The target was a putative DNA-binding domain-containing protein from Methylomonas.

Target sequence: MNRLHDTQRDFARFVFRDCDDVPDGIVANGLTPDQRMAIYRNNTLAGLTEALRELYPVVNRLVGDGFFNRLALAYLDSRPPTSACLLSFGGEFAALIAEFADARGLAYLPDIARLEWFFHEAYHAENDSTLALPDLARVDPADYVRLAFKMHPSARFMASPYPLDSIWRANQPDCADNELIDLKQGGCRLLLFRPDSEVCMIRLSEADYLCLSALAAGDSLLHAVETTLAKQPDFSLEALLRDGVSCGWLSDYYFI

Starting nanobody, numbered sequentially along the chain: EVQLVESGGGLVQPGGSLRLSCAASGFTLSTYAMAWFRQAPGKEREFVAESISARGIFYGASVVGRFTMSRDDSKNTVYLQMNSLRAEDTAVYYCAAVSAYSLSSDFDYWGQGTLVTVSS

Backbone model:
């Protein structure tokens, strides 16, 4: 059964509850039940398409309104909403985009959609306290071997062979010109987080990305640092922790 | 070779009904977005409906509730059922197609069109 049908039924119950008392003898110029359902369905599709457009404005700007509408229709046809929770709606859009055979001209498009979804997740993530340097400085050096970190709930990590941060920045509404992005500049490793009211995005070095990803997965500091140094010998743990505390992507520490 | 051939146009009175057909050849309908457009004399081409699948269909505001698009993949044919026709529905109706996997916003293939005249 198509989940769009279920969504249309729910909206129909809301729309028609004040109109249920139309007398049977007054149907001239009135809409039939089938006509009302068709209009309701079409309006629901338009509304869900606009919800997707609000979630994915950079994708929309990259492909144009016409193609975006077709992507949205394909998404809604194959992946109808599975719950009443709107926070999860649209999260599989990148997977849909990746199924298109003619995506080679914009091969980064699925990764842009994944990045925009991470902005949505970071924006709606739970608030938490942030770790302070004096608290970290009080940790007994004898305990460092068991030290681990809790990332802020808004923190999201992403790597791509494409320069997604450059592409995203060039497609913001306040960008006067669409600067040419040289895809040959290579990829990126990104951290998104929400320290206050706005989602921030920063580019990470390979070393910082390796270490933070390991910490976010629950690895001890010792293991994360050893693994990172084995691949990137000039890694600075002190610089990483200073930035993590001052920027607010570390929320707590604990012992394994 | 891709071809789209519309049929079913004609003269009809206001309030009447017509059913248009578009027979597609040279491609499998299930991998294409199909659409209907119309163009009245002296006016710009107007979007009528688009289908990406049997249920993935969206309509223009001027026709929703009155027109129903459908597709029959086994016959490689799309249909437009037009009910409650009005004088302003008078136009040449065109069938159009684009690969569902194309990033193009334009349609690649167009039929010759079929004339619908709504007149008393």
């Amino acid at each position: 059964m198509n989940r769009l049908h279920d969504t249309q039924r729910d909206f129909a119950r809301f729309v028609f509850r004040d109109c249920d008392d139309v007398p049977d003898g007054i149907v001239a110029n009135g809409l039939t039940p089938d006509q009302r359902m068709a209009i309701y369905r079409n309006n629901t599709l338009a509304g869900l398409t606009e919800a997707l457009r609000e979630l994915y404005p950079v994708v929309n700007r990259l492909v144009g309104d016409g193609f975006f509408n077709r992507l949205a229709l394909a998404y809604l046809d194959s992946r109808p909403p599975t719950s009443a929770c709107l926070l999860s709606f649209g999260g599989e859009f990148a997977a849909l985009i990746a199924e298109f055979a003619d995506a080679r001209g914009l091969a980064y498009l699925p990764d842009i959609a994944r990045l925009e979804w991470f902005f949505h997740e970071a924006y709606h993530a739970e608030n938490d306290s942030t770790l302070a340097l004096p608290d970290l400085a009080r940790v007994d050096p004898a305990d460092y071997v068991r030290l681990a970190f809790k990332m802020h709930p808004s923190a999201r990590f992403m790597a791509s062979p494409y320069p997604l941060d450059s592409i995203w920045r060039a497609n913001q509404p306040d960008c006067a010109d669409n600067e040419l992005i040289d895809l040959k500049q290579g990829g990126c490793r990104l951290l998104l987080f929400r320290p206050d009211s706005e989602v921030c995005m920063i580019r990470l070095s390979e070393a910082d990305y390796l270490c933070l990803s390991a910490l976010a997965a629950g690895d001890s500091l010792l293991h994360a640092v050893e693994t990172t140094l084995a691949k990137q010998p000039d890694f600075s743990l002190e610089a990483l922790l200073r930035d993590g505390v001052s920027c607010g992507w570390l929320s707590d520490y604990y012992f394994i | 070779e891709v071809q789209l051939v519309e049929s079913g146009g004609g003269l009809v009175q206001p309030g009447g009904s017509l059913r248009l057909s578009c027979a597609a050849s040279g491609f499998t309908l299930s991998t294409y977005a199909m659409a209907w457009f119309r163009q009245a004399p002296g006016k710009e081409r107007e979007f009528v409906a688009e289908s990406i699948s049997a249920r993935g269909i969206f309509y223009g505001a001027s026709v929703v509730g009155r027109f129903t698009m459908s597709r029959d993949d086994s016959k490689n044919t799309v249909y437009l059922q037009m009910n409650s026709l009005r004088a302003e529905d008078t136009a040449v109706y065109y069938c159009a197609a684009v690969s569902a996997y194309s990033l193009s916003s334009d349609f690649d293939y167009w039929g010759q069109g079929t004339l619908v005249t709504v007149s008393s």

All structures and effects on binding described here came from computational prediction and should be read as plausible estimates, not measurements.

## Mutant 1: L103I and F107Q

Set against the starting design, which served as the reference, the L103I/F107Q mutant came out far behind in predicted affinity. In the binder's CDR3, Leu103 had rested against target Phe67, while Phe107 had only grazed target Arg70. The mutant could not be placed confidently on the target. Isoleucine branches closer to the backbone than leucine, and glutamine replaces an aromatic ring with a polar amide, so either may have unsettled the loop.

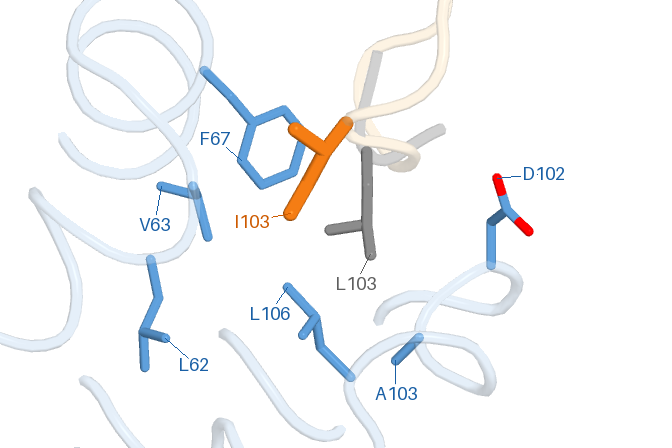
L103I overlaid on the reference pose, with the old side chain in gray, the new one in orange and target residues, including Phe67, Ala103 and Leu106, in blue. The close-ups each come from a single predicted structure, whose polar contacts are dashed; the text counts only contacts that most of the models share.

## Mutant 2: I57V and L103F

Much weaker binding was computed for I57V with L103F. Ile57 in CDR2 had formed a backbone hydrogen bond to target Arg41, which valine could in principle have kept. Phenylalanine put a larger, rigid ring where binder Leu103 had met target Phe67. Crowding there was one possible cause, but no reliable complex emerged to test the idea.

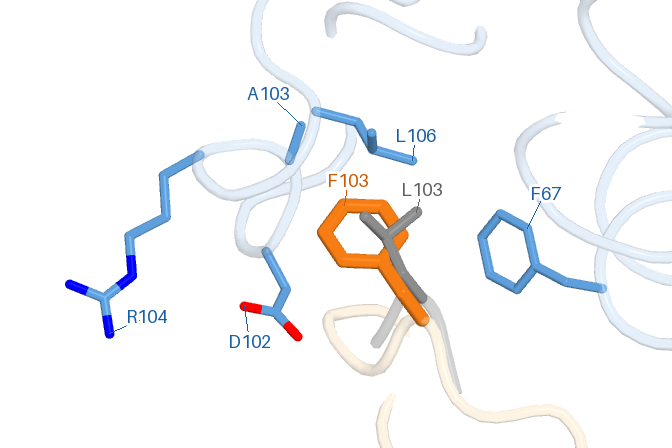
L103F superimposed on the reference pose, near target Phe67, Ala103 and Leu106.

## Mutant 3: R55Y and S105Y

Benchmarked against the reference, the R55Y/S105Y mutant ranked far lower for predicted binding. Arg55 in CDR2 had made a backbone hydrogen bond to target Arg41, and Ser105 in CDR3 had bonded to the main chain of target Phe67. Tyrosine also has a hydroxyl, but holds it much farther out than serine does and may not have suited so close an approach. The mutant's position on the target was uncertain.

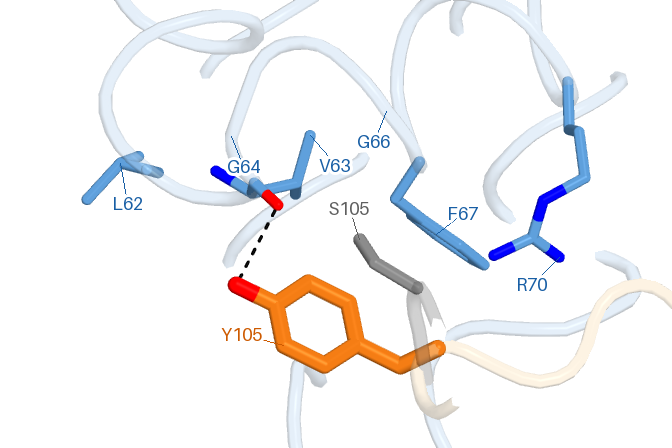
S105Y beside target Val63, Gly66, Phe67 and Arg70.

## Mutant 4: Y101A and S105T

As a result of Y101A and S105T, predicted affinity fell sharply. Both substitutions lay in CDR3. Alanine removed a ring that had brushed target Glu99 and Phe100, while threonine added a methyl group beside the hydroxyl that had bonded to the backbone of target Phe67. No convincing binding mode remained. The methyl may have obstructed that bond, or the tyrosine may have helped shape the loop.

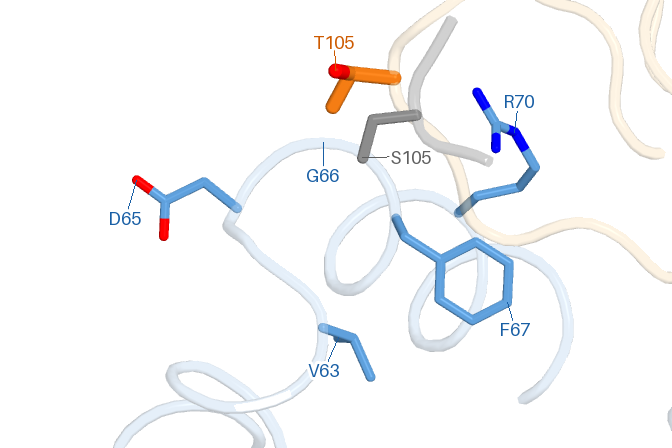
S105T laid onto the reference pose, with target Val63, Gly66 and Phe67.

## Mutant 5: E50R and R55F

Modelled binding after E50R and R55F, both in CDR2, was far worse than that of the reference. Binder Glu50 had formed a salt bridge with target Arg70, so reversing its charge probably turned attraction into repulsion. Phenylalanine also replaced the arginine whose backbone had bonded to target Arg41. Charge reversal offered the simpler explanation, although it was not tested alone and the mutant gave no dependable pose.

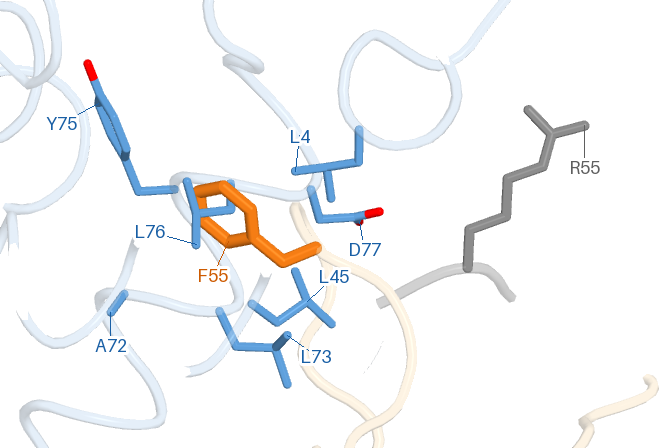
R55F overlaid on the reference pose, near target Leu45, Leu73, Leu76 and Asp77.

## Mutant 6: I57V and Y101N

The predicted affinity of the I57V/Y101N mutant trailed the reference by a wide margin. Binder Ile57 had reached target Arg41 through a backbone bond, and binder Tyr101 had only skimmed target Glu99 and Phe100. Both side chains became smaller, and the complex could no longer be modelled with confidence. The old contacts did not explain so large a loss.

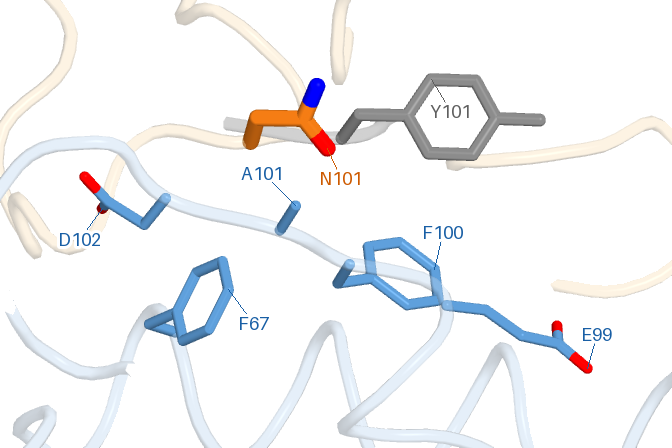
Y101N with target Phe67, Glu99 and Phe100.

## Mutant 7: R55K and Y101K

For R55K with Y101K, the calculation gave much weaker binding. Lysine preserved the positive charge at binder position 55, whose hydrogen bond to target Arg41 had used the backbone. At binder position 101, it introduced a charge that might have complemented target Glu99. Nevertheless, no trustworthy pose was found, and the reference contacts offered no clear reason.

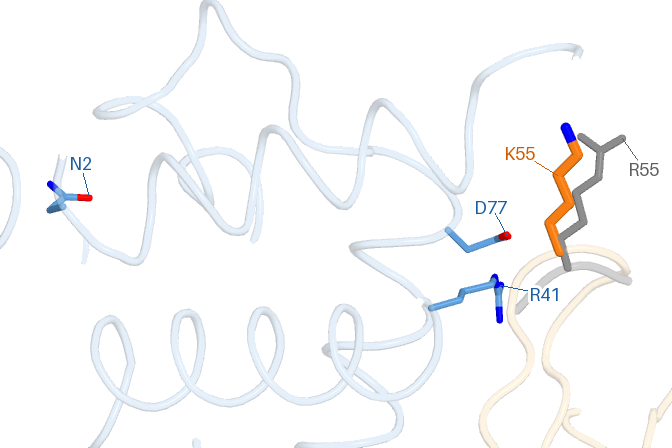
R55K with target Asn2, Arg41 and Asp77.

## Mutant 8: Y59S and A100W

The Y59S/A100W mutant ranked far below the reference for predicted binding. Tyr59 in CDR2 had both lain against target Asn42 and made a backbone hydrogen bond to it, while Ala100 in CDR3 had just reached target Phe100. The mutant's placement was unresolved. Serine probably gave up packing surface at one site, and tryptophan may have added more bulk than the other could hold.

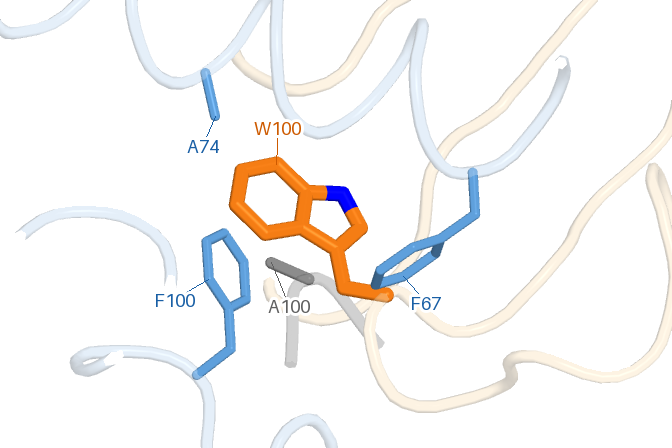
A100W with target Phe67, Ala74 and Phe100.

## Mutant 9: R55F and F58N

With R55F and F58N in CDR2, expected affinity dropped steeply. Binder Phe58 had sat against target Asn42 and Ala46, and the shorter, polar asparagine was presumably less able to cover that helical surface. The accompanying substitution removed a charge from the binder residue bonded to target Arg41. Neither contact could be followed in the mutant, which lacked a credible bound structure.

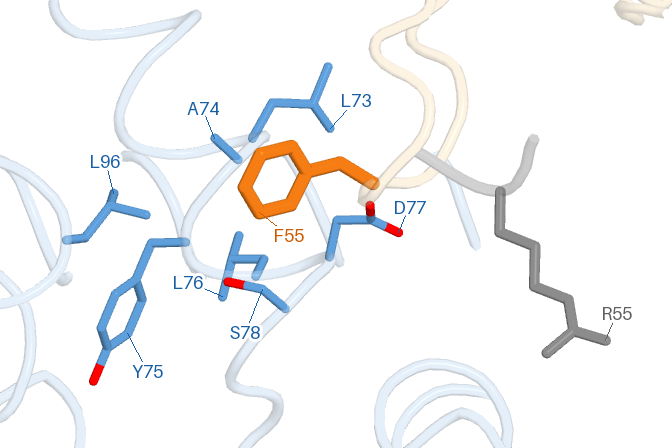
R55F superimposed on the reference pose, near target Leu73, Ala74 and Asp77.

## Mutant 10: I52L and L103V

After I52L and L103V, computed binding was far poorer than that of the reference. Ile52 in CDR2 had fitted against target Leu73 and Ala74, and Leu103 in CDR3 against target Phe67. Both replacements kept an aliphatic side chain, yet the binder lost its well-defined pose. This suggested that shape mattered, beyond hydrophobicity, at one or both positions.

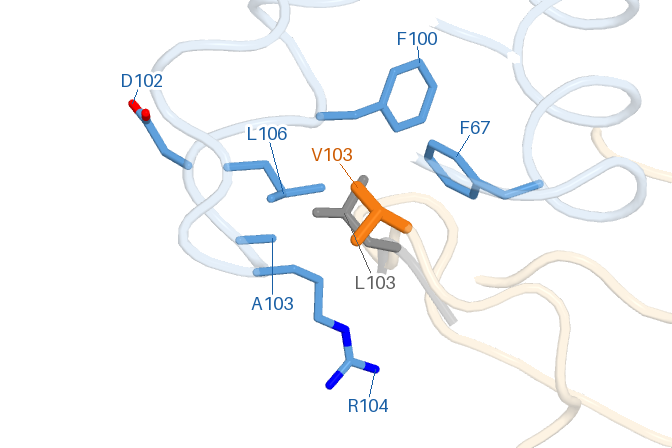
L103V among target Phe67, Phe100, Ala103 and Leu106.

## Mutant 11: S53R and S102E

Compared with the reference, the S53R/S102E mutant finished far behind in modelled affinity. Ser53 in CDR2 had hydrogen-bonded to target Asp77, and Ser102 in CDR3 had lightly touched target Phe67. Arginine can pair with aspartate but may have been too long for a gap that serine spanned, while glutamate brought a charge toward a nonpolar ring. Without a reliable pose, both explanations remained conjecture.

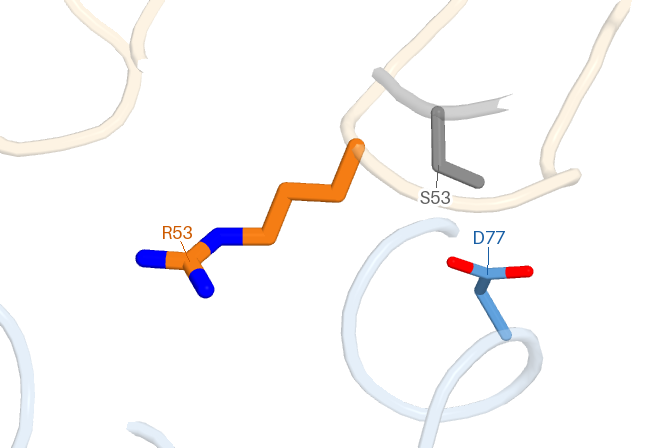
S53R laid onto the reference pose beside target Asp77.

## Mutant 12: F58M and Y101K

Tighter binding was computed for F58M with Y101K. In CDR2, Met58 kept the contacts that phenylalanine had made with target Asn42 and Ala46 and also reached target Leu45 and Leu73. Its flexible, nonpolar chain plausibly followed this surface better than a rigid ring. In CDR3, Lys101 stayed peripheral, grazing target Glu99, Phe100 and now Ala101.

The contacts pointed toward methionine, but neither substitution was isolated. Y101K had also appeared in mutant 7, with the opposite outcome, showing how much the partner substitution mattered. F58M and Y101K were both carried forward in the new reference.

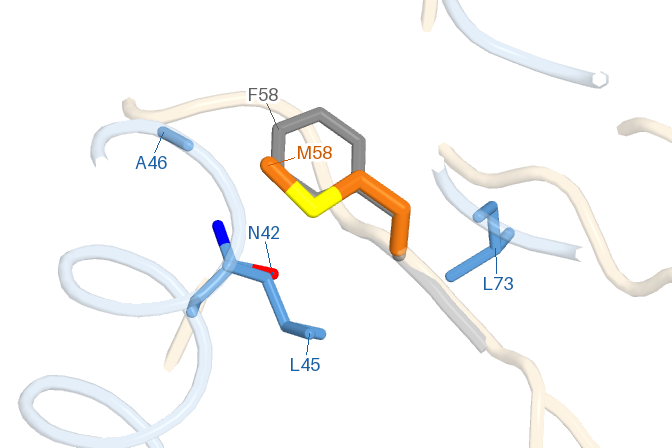
F58M with target Asn42, Leu45, Ala46 and Leu73.

## Mutant 13: G56Y and S102D

Judged against the new reference, the G56Y/S102D mutant ranked much lower for predicted binding. Gly56 in CDR2 had made slight contact with target Leu73 and Asp77, as had Ser102 in CDR3 with target Phe67. No confident docking remained. Glycine permits tight turns and close approaches that tyrosine may have prevented. Aspartate, like the glutamate in mutant 11, may also have been unwelcome beside the target's aromatic ring.

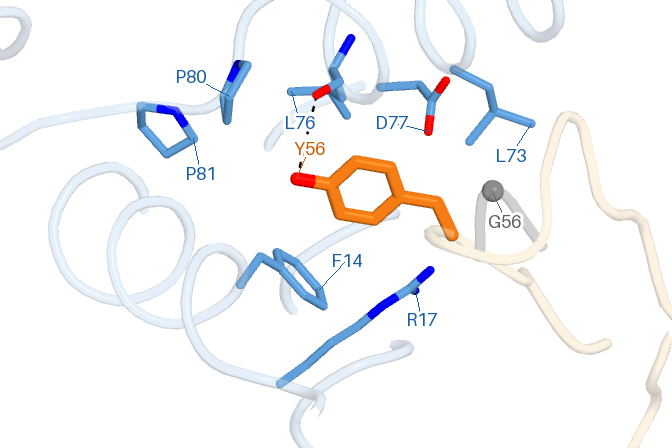
G56Y with target Phe14, Arg17, Leu73 and Asp77.

## Mutant 14: R55P and G56K

R55P and G56K together caused a large decrease in predicted affinity. These CDR2 neighbors had supplied, respectively, a backbone bond to target Arg41 and glancing contacts with target Leu73 and Asp77. Introducing proline and removing glycine both restrict the main chain, so the loop may have lost the conformation that presented them. The mutant had no clear placement on the target.

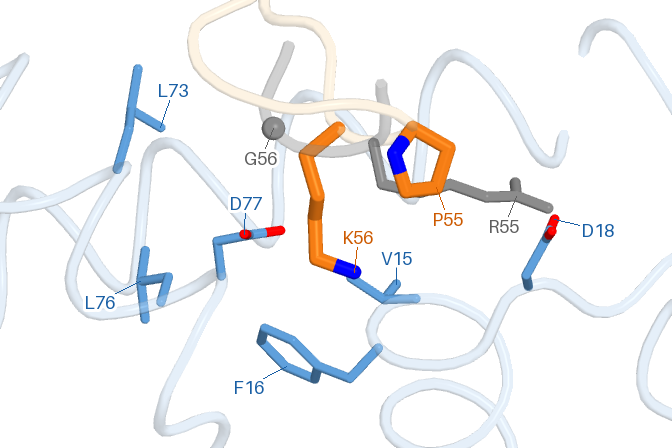
R55P and G56K with target Phe16, Asp18, Leu73 and Asp77.

## Mutant 15: A100I and L103G

Predicted binding after A100I and L103G was better than that of the reference. In CDR3, Ile100 packed against target Phe100, which alanine had scarcely reached, and binder Lys101 now settled against the same residue. Binder Leu103 had rested on target Phe67, Ala103 and Leu106 in the reference, whereas glycine made only faint contact with these and with target Val63.

The loop thus gave up packing at one site and gained it at another. Isoleucine supplied nonpolar surface suited to an aromatic ring, and glycine may have freed the loop to shift, a freedom that isoleucine, phenylalanine and valine at position 103 would not have offered. The two contributions could not be separated, and both substitutions joined the reference.

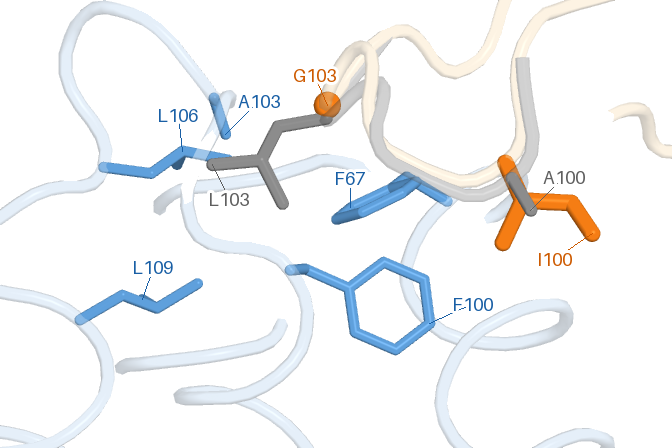
A100I and L103G with target Phe67, Phe100, Ala103 and Leu106.

## Mutant 16: I57N and F107A

The computed affinity of the I57N/F107A mutant fell far short of the updated reference. Ile57 in CDR2 had bonded to target Arg41 through its backbone, and Phe107 in CDR3 had lain at the fringe of target Arg70. These contacts alone did not account for the failure to find a convincing complex. The two hydrophobic side chains may instead have supported the binder's own loops.

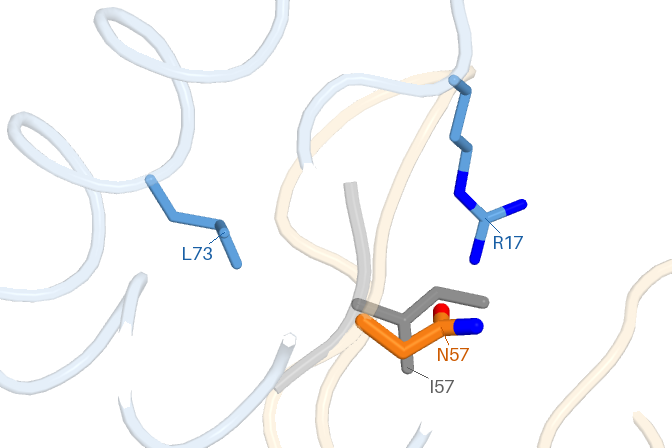
I57N overlaid on the reference pose, near target Arg17 and Leu73.

## Mutant 17: I52L and V98I

The prediction for I52L with V98I was much weaker binding. In the reference, Ile52 of CDR2 had nestled against target Arg70, Leu73 and Ala74, while Val98 of CDR3 had only brushed that arginine. The mutant could not be positioned reliably. I52L had now accompanied two large predicted losses, hinting that isoleucine's branching suited this site, although another substitution was present each time.

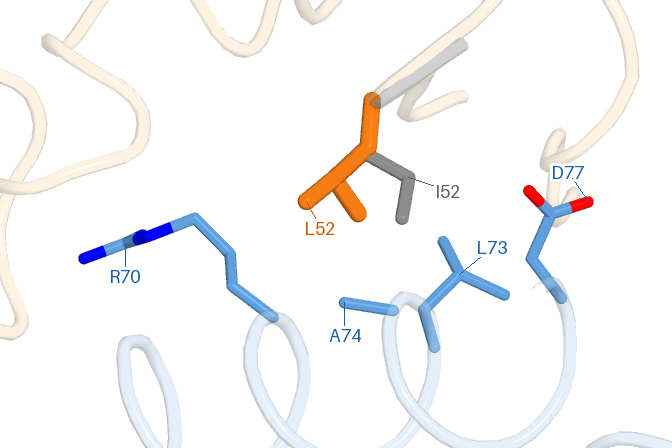
I52L with target Arg70, Leu73, Ala74 and Asp77.

## The resulting design

The best design was mutant 15, which carried F58M, A100I, Y101K and L103G. It ranked far above the starting nanobody for predicted binding, and its interface was modelled with moderate confidence.

Final sequence: EVQLVESGGGLVQPGGSLRLSCAASGFTLSTYAMAWFRQAPGKEREFVAESISARGIMYGASVVGRFTMSRDDSKNTVYLQMNSLRAEDTAVYYCAAVSIKSGSSDFDYWGQGTLVTVSS

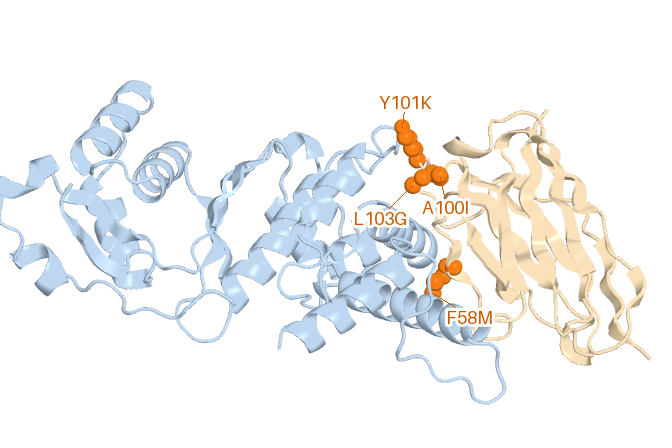
The final complex, with the target in pale blue, the binder in pale orange and the side chains that differ from the start as orange spheres.

The predictions favored a binder that met the target's helices with matched polar groups and closely fitted hydrophobic ones. In CDR2, this meant acidic Glu50 opposite target Arg70, branched Ile52 against target Arg70, Leu73 and Ala74, and the small hydroxyl of Ser53 at target Asp77. Flexible, nonpolar Met58 covered target Asn42, Leu45, Ala46 and Leu73. Binder Arg55, Ile57 and Tyr59 supplied backbone bonds to target Arg41 and Asn42. Framework Val64 added packing against target Ile39 and Asn42, as did CDR1 Ala33 against target Arg70.

In CDR3, the favored combination placed aliphatic Ile100 and long-chained Lys101 against target Phe100, with glycine at binder position 103. Binder Ser104 made a backbone bond to target Arg70, and the small, polar Ser105 beside it bonded to the main chain of target Val63, Gly66 and Phe67.

The predictions disfavored mutants that reversed the charge at binder position 50, enlarged Ser53 or Ser105, altered residues 55 to 57, made position 102 acidic, or removed the rings of Tyr59 or Phe107. Even conservative exchanges such as I52L accompanied large predicted losses. Because every substitution was tested with a partner, these cautions applied most firmly to the pairs examined.